# Changes to a minibinder against a Rotaria sordida protein-disulfide reductase

The target was a protein-disulfide reductase from Rotaria sordida.

Target sequence: MVMKWSDLLGESLIEVNARRDSNIYRYAPISELDNKVVAIYFAAHWCVPSQNLTPELSTCYTEVQSELQDRFEIVFVSLDEDEKSFNEYFQTMPWKAIPFSDRDRQKNLYEKFKLEGIPTLVVLSADGVLLNPDGCDDIDNKGSDAIRSWSK

Starting binder: QKKVYKRIRMIYPYLSPTKENFEKILKGFKEAMAELKAAGLEEDYEIMKNFYEKTFEVYKKLQ

Backbone model:
Amino acid sequence: MVMKWSDLLGESLIEVNARRDSNIYRYAPISELDNKVVAIYFAAHWCVPSQNLTPELSTCYTEVQSELQDRFEIVFVSLDEDEKSFNEYFQTMPWKAIPFSDRDRQKNLYEKFKLEGIPTLVVLSADGVLLNPDGCDDIDNKGSDAIRSWSK
Amino acid sequence: QKKVYKRIRMIYPYLSPTKENFEKILKGFKEAMAELKAAGLEEDYEIMKNFYEKTFEVYKKLQ
């Protein structure tokens, strides 16, 4: 009935650690997604369209953080084939990700949403209801207003 | 034009970076570029060409 984020995305996510020490990632408990609209971002460093979209999406995300940080989150799901590529790409992103080591979850999510290519941005309500099967067109057309629209 | 970015994503329907997949992607870019040039859509052509060139660089690393 009510979808648990942990069933879909696991018990913890990662984000780039602002402080530079021996650990480049902060582990974020899945409860940080409570009550948020979540956009699941399927992308890869080897994919030129992904590389093109990521900085635009980052700008849009950053622009709305002060108003929407408690209501919206992006979770990167990497189709990169090695951890070095994952680390290089994810370090350019200001949002959360599924850890690279969880390859089964990446495959299961890809199959669950019947993706036909990348980049794809699957937008889910706080209750896990599909709002938009691919928000990339919304970002192209509306920029940060797309995120505002999904998060209402 | 924003429509060109959707078309570029449709050239990339493949989910793994194999040599064979990139060869198909590059062919798709060449076909789209020829189409745009014939239609006189110069801005879209230059965008498509930029993505083609970047994709070709990734392809070269698969060699």

All structures and binding effects here were computed, not measured, and could be mistaken.

## 1. p.Ser16Leu

With p.Ser16Leu, predicted binding weakened relative to the parent sequence, at this point the starting design. Ser16, in the loop after the binder's first helix, had lightly brushed target Trp46 and Glu81. Leucine only grazed Glu81, and a hydrocarbon side chain probably had little to offer that carboxylate. The change was dropped.

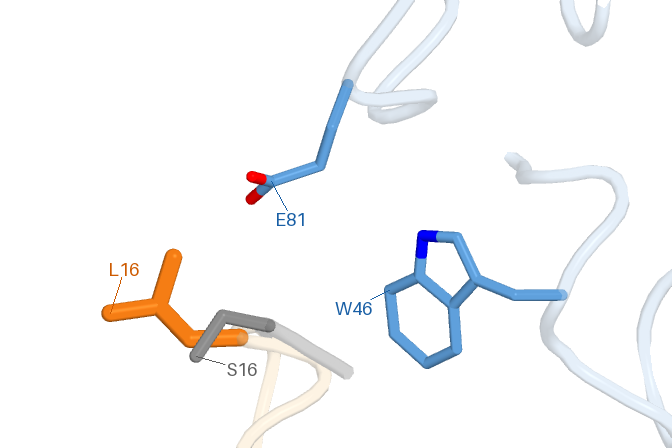
The p.Ser16Leu change near target Trp46 and Glu81, with old side chains gray, new ones orange and target residues blue, as in all close-ups. Only one of the repeated predictions is pictured each time, with dashes for its possible hydrogen bonds; the text counts only contacts that most of the models share.

## 2. p.Pro17His and p.Val58Met

Together, p.Pro17His and p.Val58Met were predicted to be unfavorable. In the binder's loop, His17 kept proline's contacts with target Trp46 and Glu81 and added a hydrogen bond to Glu81. In helix 3, Met58 rested on Trp46, which valine had hardly reached. Helix 1 gained some contacts, but binder Lys6 lost its salt bridge to target Asp137, and binder Arg9 left target Pro119. Those losses may have outweighed the gains, and neither change was kept.

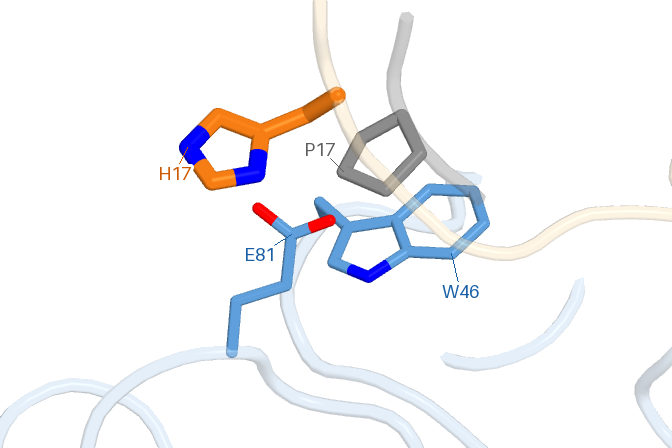
The p.Pro17His change with target Trp46 and Glu81.

## 3. p.Arg9Lys and p.Ser16Tyr

As for p.Arg9Lys with p.Ser16Tyr, the binder ended up binding far worse in the prediction. From helix 1, Arg9 had lain against target Pro119 and Cys136 and formed salt bridges with Asp137 and Asp140. Lysine turned instead to Asp134 and the Pro119 backbone, suggesting that its amine could not stand in for the broad guanidinium group. Binder Tyr16 made only glancing contacts, like serine, and binder Ile8 lost target Pro49. The pair was discarded.

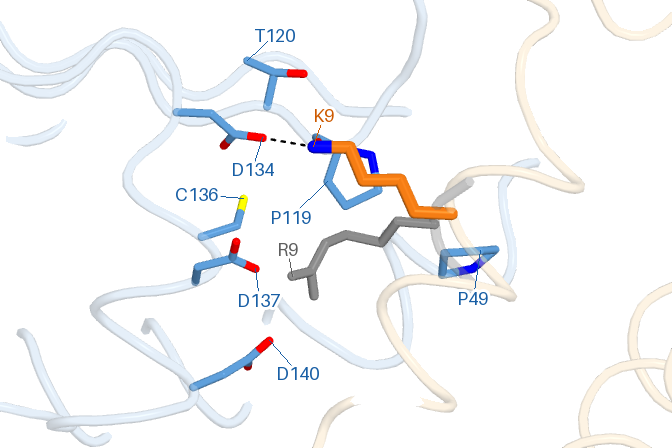
The p.Arg9Lys change among target Pro119, Asp134, Cys136, Asp137 and Asp140.

## 4. p.Leu15Pro and p.Ser16Gly

Combining p.Leu15Pro and p.Ser16Gly sharply weakened predicted binding relative to the parent sequence. Binder Leu15 had nestled against target Leu79, Tyr110 and Gly117, but the mutant could not be placed reliably, leaving no new contacts to interpret. A rigid proline beside a flexible glycine might have reshaped the loop. The parent sequence stayed.

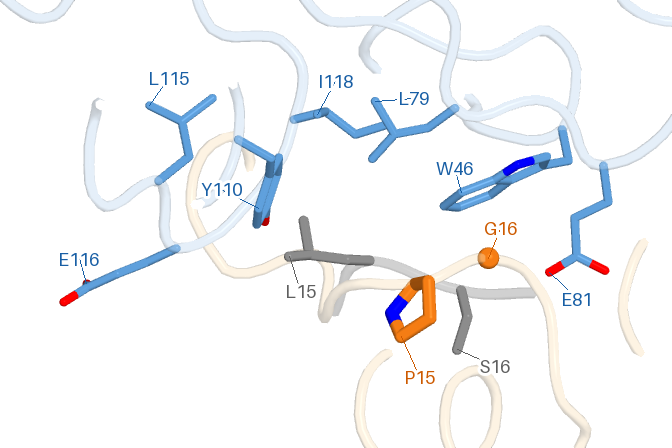
The p.Leu15Pro and p.Ser16Gly changes near target Trp46, Leu79, Glu81 and Tyr110.

## 5. p.Arg9Lys and p.Pro17Phe

The pairing of p.Arg9Lys with p.Pro17Phe was computed to be strongly unfavorable, and its position on the target was uncertain. It removed both the arginine that bridged target Asp137 and Asp140 and the proline that sat against target Trp46 and Glu81. Either loss could have mattered, and neither change went forward.

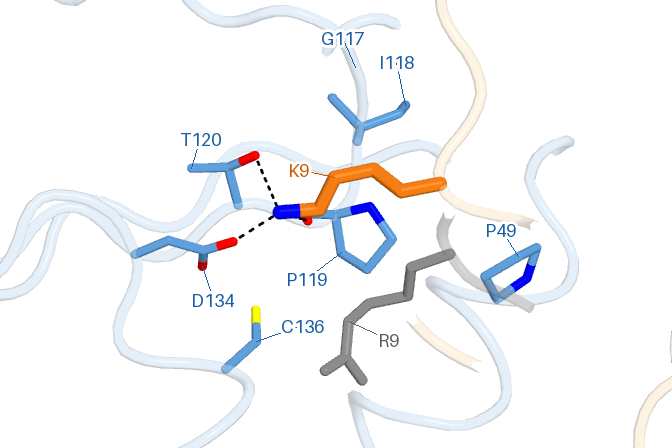
The p.Arg9Lys change near target Pro49, Pro119, Asp134 and Cys136.

## 6. p.Phe51His and p.Thr55Trp

With p.Phe51His and p.Thr55Trp, the binder was expected to bind much worse. In helix 3, Phe51 had covered target Val48, Pro49 and Asn52, while Thr55 had just reached Val48. No dependable arrangement emerged for the mutant. Histidine may have been too polar for this largely hydrophobic patch, or tryptophan too bulky. Both were set aside.

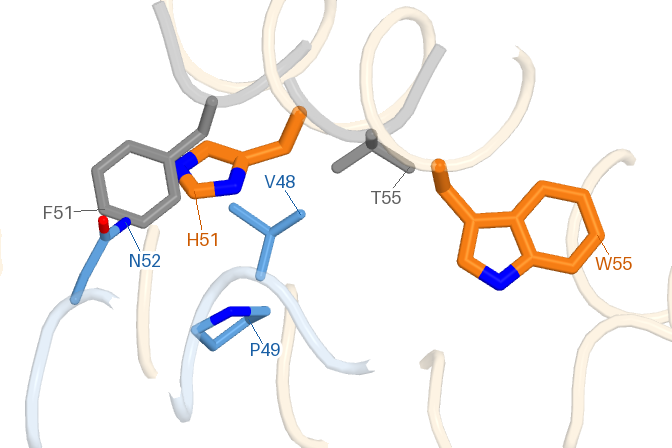
The p.Phe51His and p.Thr55Trp changes with target Val48, Pro49 and Asn52.

## 7. p.Leu15Met

After p.Leu15Met, predicted binding was essentially unchanged relative to the parent sequence. Methionine gave up leucine's contacts with target Leu79, Tyr110 and Gly117 and settled against Trp46, while binder Tyr14 gained a main-chain hydrogen bond with target Glu116. A flexible hydrophobic residue could apparently find a comparable fit here. With no clear gain, leucine remained.

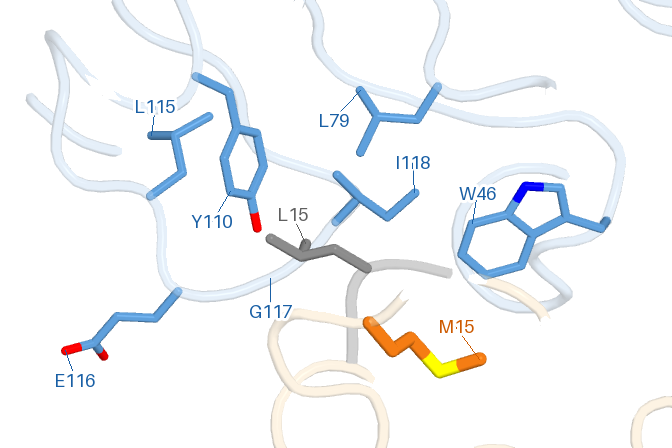
The p.Leu15Met change among target Trp46, Leu79, Tyr110, Glu116 and Gly117.

## 8. p.Gln1Pro and p.Ser16Arg

Together, p.Gln1Pro and p.Ser16Arg were predicted to be favorable. Neither residue at the binder's N terminus touched the target consistently. In the loop, Arg16 lay along target Glu81 and formed a salt bridge with it, where serine had made only slight contact. That charge pairing was the likelier explanation, although the changes were not tested separately. This mutant became the parent sequence.

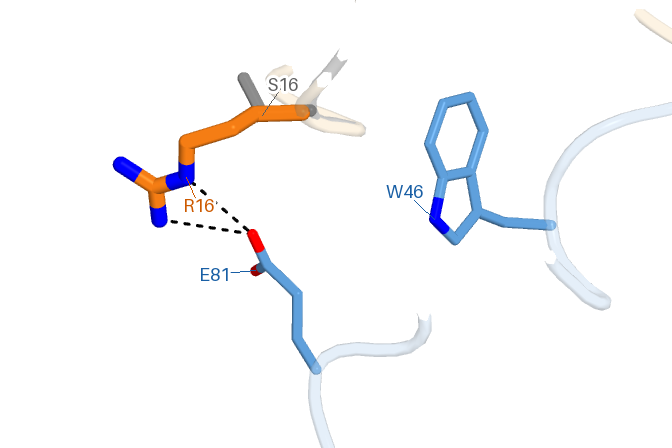
The p.Ser16Arg change with target Trp46 and Glu81.

## 9. p.Tyr12Ile and p.Leu15Gln

As for p.Tyr12Ile with p.Leu15Gln, the modelled binding was worse. The ring of Tyr12, in the binder's loop, had rested on target Trp46, Cys47 and Pro49, whereas isoleucine found no lasting contact. Binder Gln15 merely grazed Trp46, abandoning leucine's site by target Leu79, Tyr110, Glu116 and Gly117. Helix 1 gained backbone hydrogen bonds but lost the salt bridge from its Lys6 to target Asp137. Poorer loop packing was a plausible cause, and the pair was dropped.

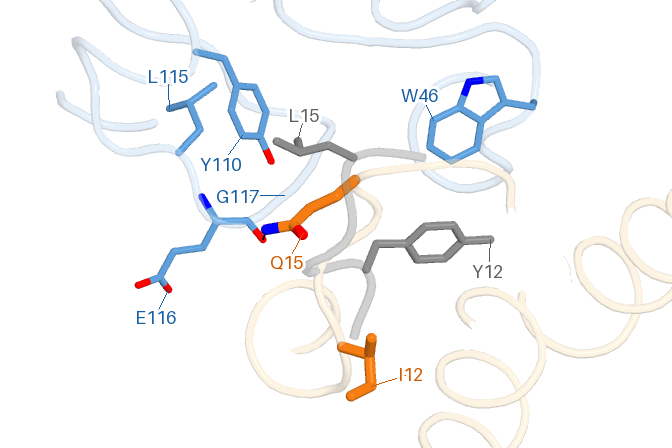
The p.Tyr12Ile and p.Leu15Gln changes near target Trp46, Tyr110, Glu116 and Gly117, with the old binder overlaid on the new pose.

## 10. p.Leu15Asn

On its own, p.Leu15Asn greatly weakened predicted binding relative to the parent sequence. Asparagine left leucine's site and only skimmed target Trp46. Binder Lys2 gained a salt bridge to target Asp140, but Lys6 lost its own to Asp137, and Arg9 came off target Pro119. Since methionine had been tolerated, position 15 seemed to need a sizeable hydrophobic side chain, which a short amide could not imitate. Leucine was retained.

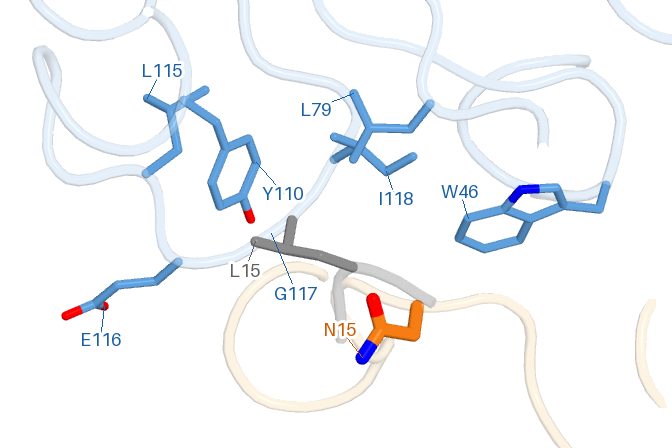
The p.Leu15Asn change among target Trp46, Leu79, Tyr110, Glu116 and Gly117.

## 11. p.Tyr12Val and p.Thr55Lys

The combination of p.Tyr12Val and p.Thr55Lys was highly unfavorable in the prediction, which gave no trustworthy placement. Valine probably could not span target Trp46, Cys47 and Pro49 as tyrosine had, and lysine introduced a charge at a position next to the hydrophobic target Val48. Their effects could not be separated, and neither was kept.

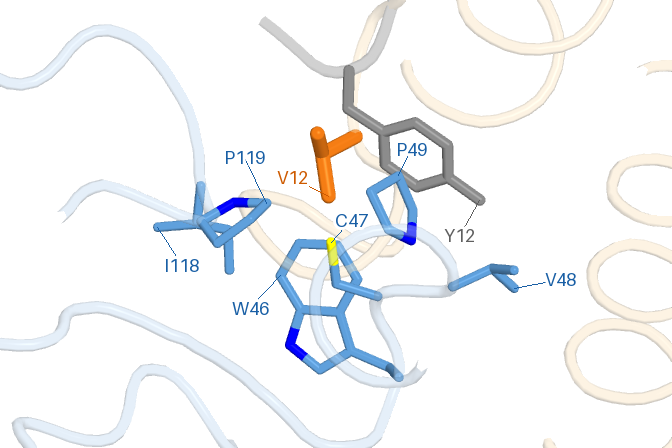
The p.Tyr12Val change near target Trp46, Cys47, Val48 and Pro49, with the mutant overlaid on the earlier design's pose.

## 12. p.Tyr5Trp and p.Phe51Tyr

With p.Tyr5Trp and p.Phe51Tyr, the binder was predicted to bind far worse. In helix 1, Tyr5 had only brushed target Asn52 and Asp140. Tryptophan lay against Pro49, Leu53, Pro119 and Cys136 and hydrogen-bonded with Asp137 and Asp140. Binder Tyr51 kept phenylalanine's partners. However, the whole binder shifted, and the salt bridge between its Lys6 and target Asp137 broke. The richer contacts may have come at the expense of the overall fit, and the mutant was discarded.

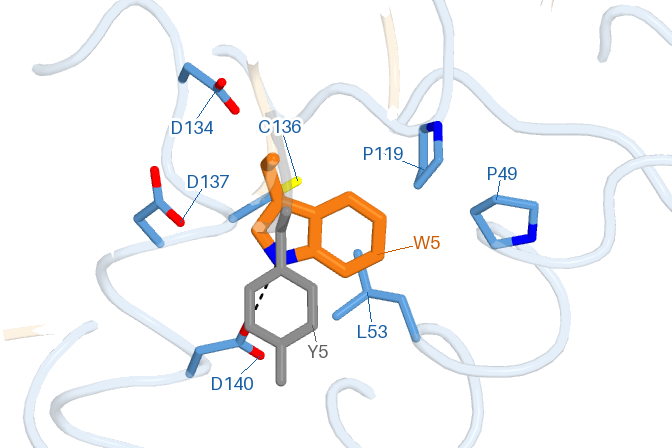
The p.Tyr5Trp change among target Pro49, Leu53, Pro119, Cys136, Asp137 and Asp140, with the old binder overlaid on the new pose.

## 13. p.Arg16Tyr

The change p.Arg16Tyr weakened computed binding relative to the parent sequence. Tyrosine exchanged the salt bridge with target Glu81 for a hydrogen bond to target Tyr110. Because binder Pro1 was present in both designs, this isolated position 16 and supported the inference that a positive charge facing Glu81 was useful. Arginine stayed.

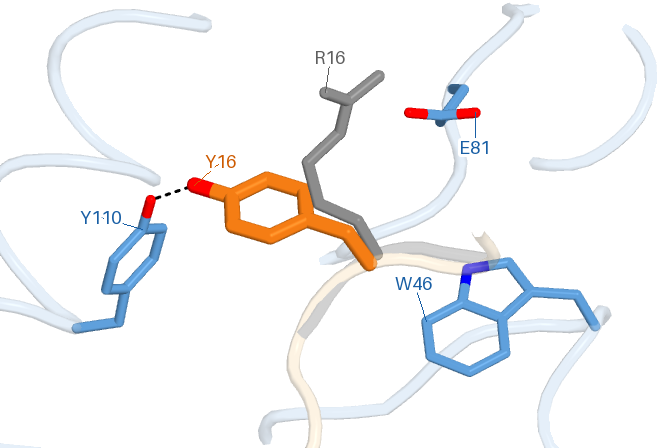
The p.Arg16Tyr change with target Trp46, Glu81 and Tyr110.

## 14. p.Lys2Arg and p.Arg9Tyr

Together, p.Lys2Arg and p.Arg9Tyr were predicted to be very unfavorable. In helix 1, Arg2 added target Asn141 to lysine's contact with Asp140. Tyr9 lay against target Pro49, Pro119 and Cys136 and hydrogen-bonded to Asp140, but a neutral ring could not preserve arginine's salt bridges. Binder Lys6 also lost its bridge to Asp137. Poor charge pairing with this acidic target helix probably contributed, and both changes were dropped.

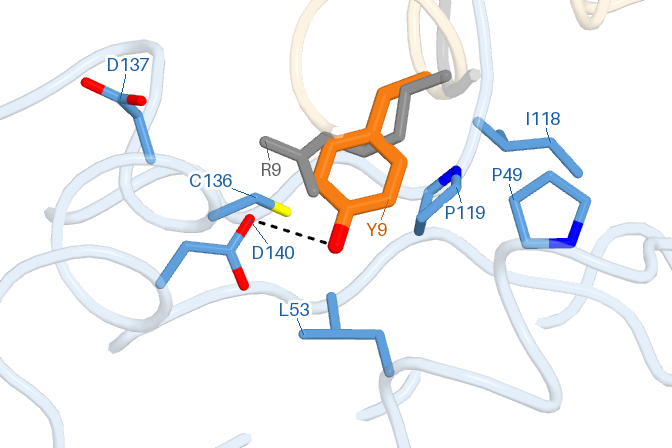
The p.Arg9Tyr change among target Pro49, Pro119, Cys136, Asp137 and Asp140.

## 15. p.Leu15Gln and p.Pro17His

As for p.Leu15Gln with p.Pro17His, the binder ended up with much worse predicted binding. Gln15 again vacated leucine's site and scarcely reached target Trp46. His17 kept proline's partners and added side-chain and backbone hydrogen bonds with target Glu81. Those bonds apparently did not make up for the lost hydrophobic packing, though histidine may have carried a cost of its own. The parent sequence was retained.

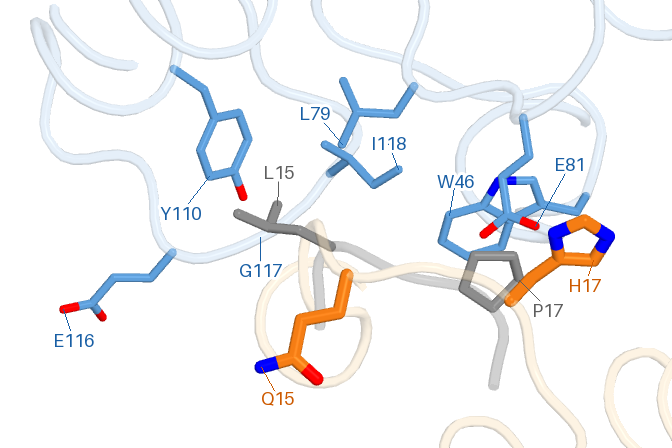
The p.Leu15Gln and p.Pro17His changes near target Trp46, Leu79, Glu81 and Tyr110.

## 16. p.Arg9Lys and p.Tyr12Ile

With p.Arg9Lys and p.Tyr12Ile, predicted binding weakened relative to the parent sequence. Lys9 again traded target Asp137 and Asp140 for Asp134 and the Pro119 backbone, this time also touching Gly117. Ile12 held none of tyrosine's contacts. Helix 1 rearranged much as in mutant 9, which shared the isoleucine, and binder Lys6 lost target Asp137. Both changes disturbed established contacts, so either could have been responsible, and neither was kept.

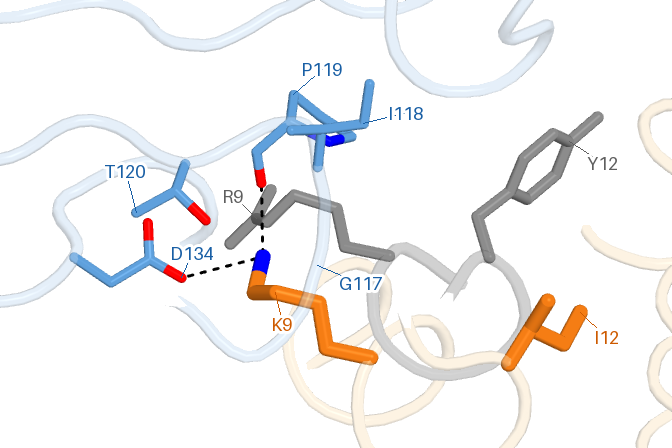
The p.Arg9Lys and p.Tyr12Ile changes near target Gly117, Pro119 and Asp134, with the old binder overlaid on the new pose.

## 17. p.Thr55Ser

The change p.Thr55Ser was predicted to be favorable. Both threonine and serine, in the binder's third helix, made only marginal contact with target Val48, so the contacts did not explain the gain. Removing a methyl group might have eased local packing. This mutant became the parent sequence.

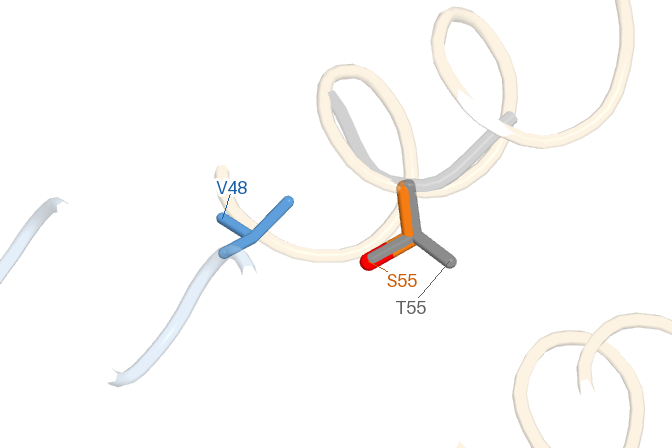
The p.Thr55Ser change beside target Val48.

## 18. p.Tyr12Ala and p.Arg16Tyr

With p.Tyr12Ala and p.Arg16Tyr, the binder was expected to bind far worse, and no convincing complex emerged. The changes removed the ring covering target Trp46, Cys47, Val48 and Pro49, along with the charge paired with target Glu81. Tyr16 alone had been less damaging in the previous parent sequence, suggesting that losing Tyr12 added to the harm. The pair was discarded.

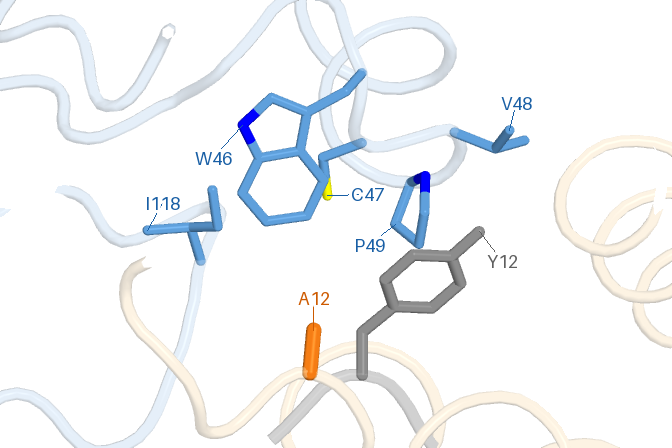
The p.Tyr12Ala change near target Trp46, Cys47, Val48 and Pro49.

## 19. p.Phe51Tyr

By itself, p.Phe51Tyr weakened predicted binding relative to the parent sequence. Tyrosine kept phenylalanine's contacts with target Val48 and Asn52, reached Pro49 and hydrogen-bonded to Asn52. The contacts therefore offered no clear explanation, although partly burying a hydroxyl can cost more than its hydrogen bond repays. Phenylalanine remained.

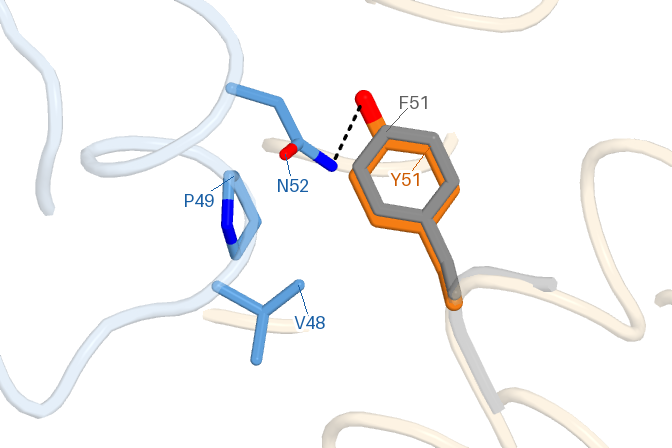
The p.Phe51Tyr change with target Val48, Pro49 and Asn52.

## The final design and what the target wanted

The best design was mutant 17, carrying p.Gln1Pro, p.Ser16Arg and p.Thr55Ser. It was predicted to bind far better than the starting design, with a confidently modelled interface.

Final binder: PKKVYKRIRMIYPYLRPTKENFEKILKGFKEAMAELKAAGLEEDYEIMKNFYEKSFEVYKKLQ

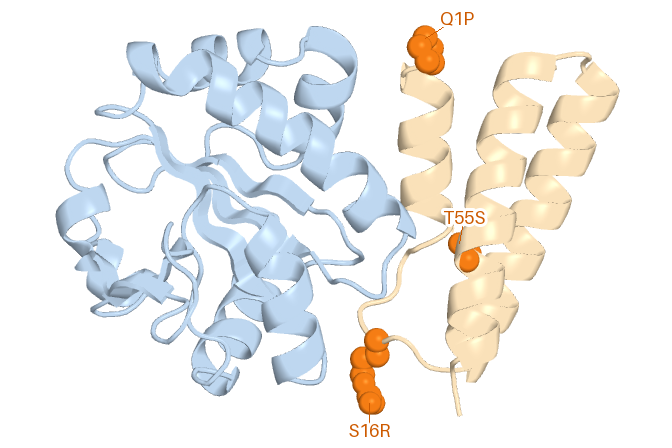
The whole final complex, with the target pale blue, the binder pale orange and side chains that differ from the start as orange spheres.

The predictions favored positive charge opposite the target's acidic sites. Binder Lys6 and Arg9 paired with target Asp137, with Arg9 also reaching Asp140 and resting on Pro119 and Cys136. Every mutant replacing Arg9 fared worse, though each carried a second change. At binder position 16, arginine facing target Glu81 was preferred, while leucine and tyrosine were unfavorable.

Around the target's Trp46 to Pro49 stretch, the predictions favored rings and hydrophobic side chains: binder Ile8, Tyr12, Pro17, Phe22 and Phe51, with Lys54 also lying against target Val48. Position 15 suited leucine, facing target Leu79 and Tyr110, and tolerated methionine. Position 55 did best with a small serine.

The clearest things to avoid were a short polar residue at binder position 15 and an added hydroxyl at 51. Paired changes also argued against smaller aliphatic residues at 12, replacing Pro17, and large side chains at 55. Extra hydrogen bonds or packing did not reliably improve predicted binding, and they often came with the loss of existing salt bridges.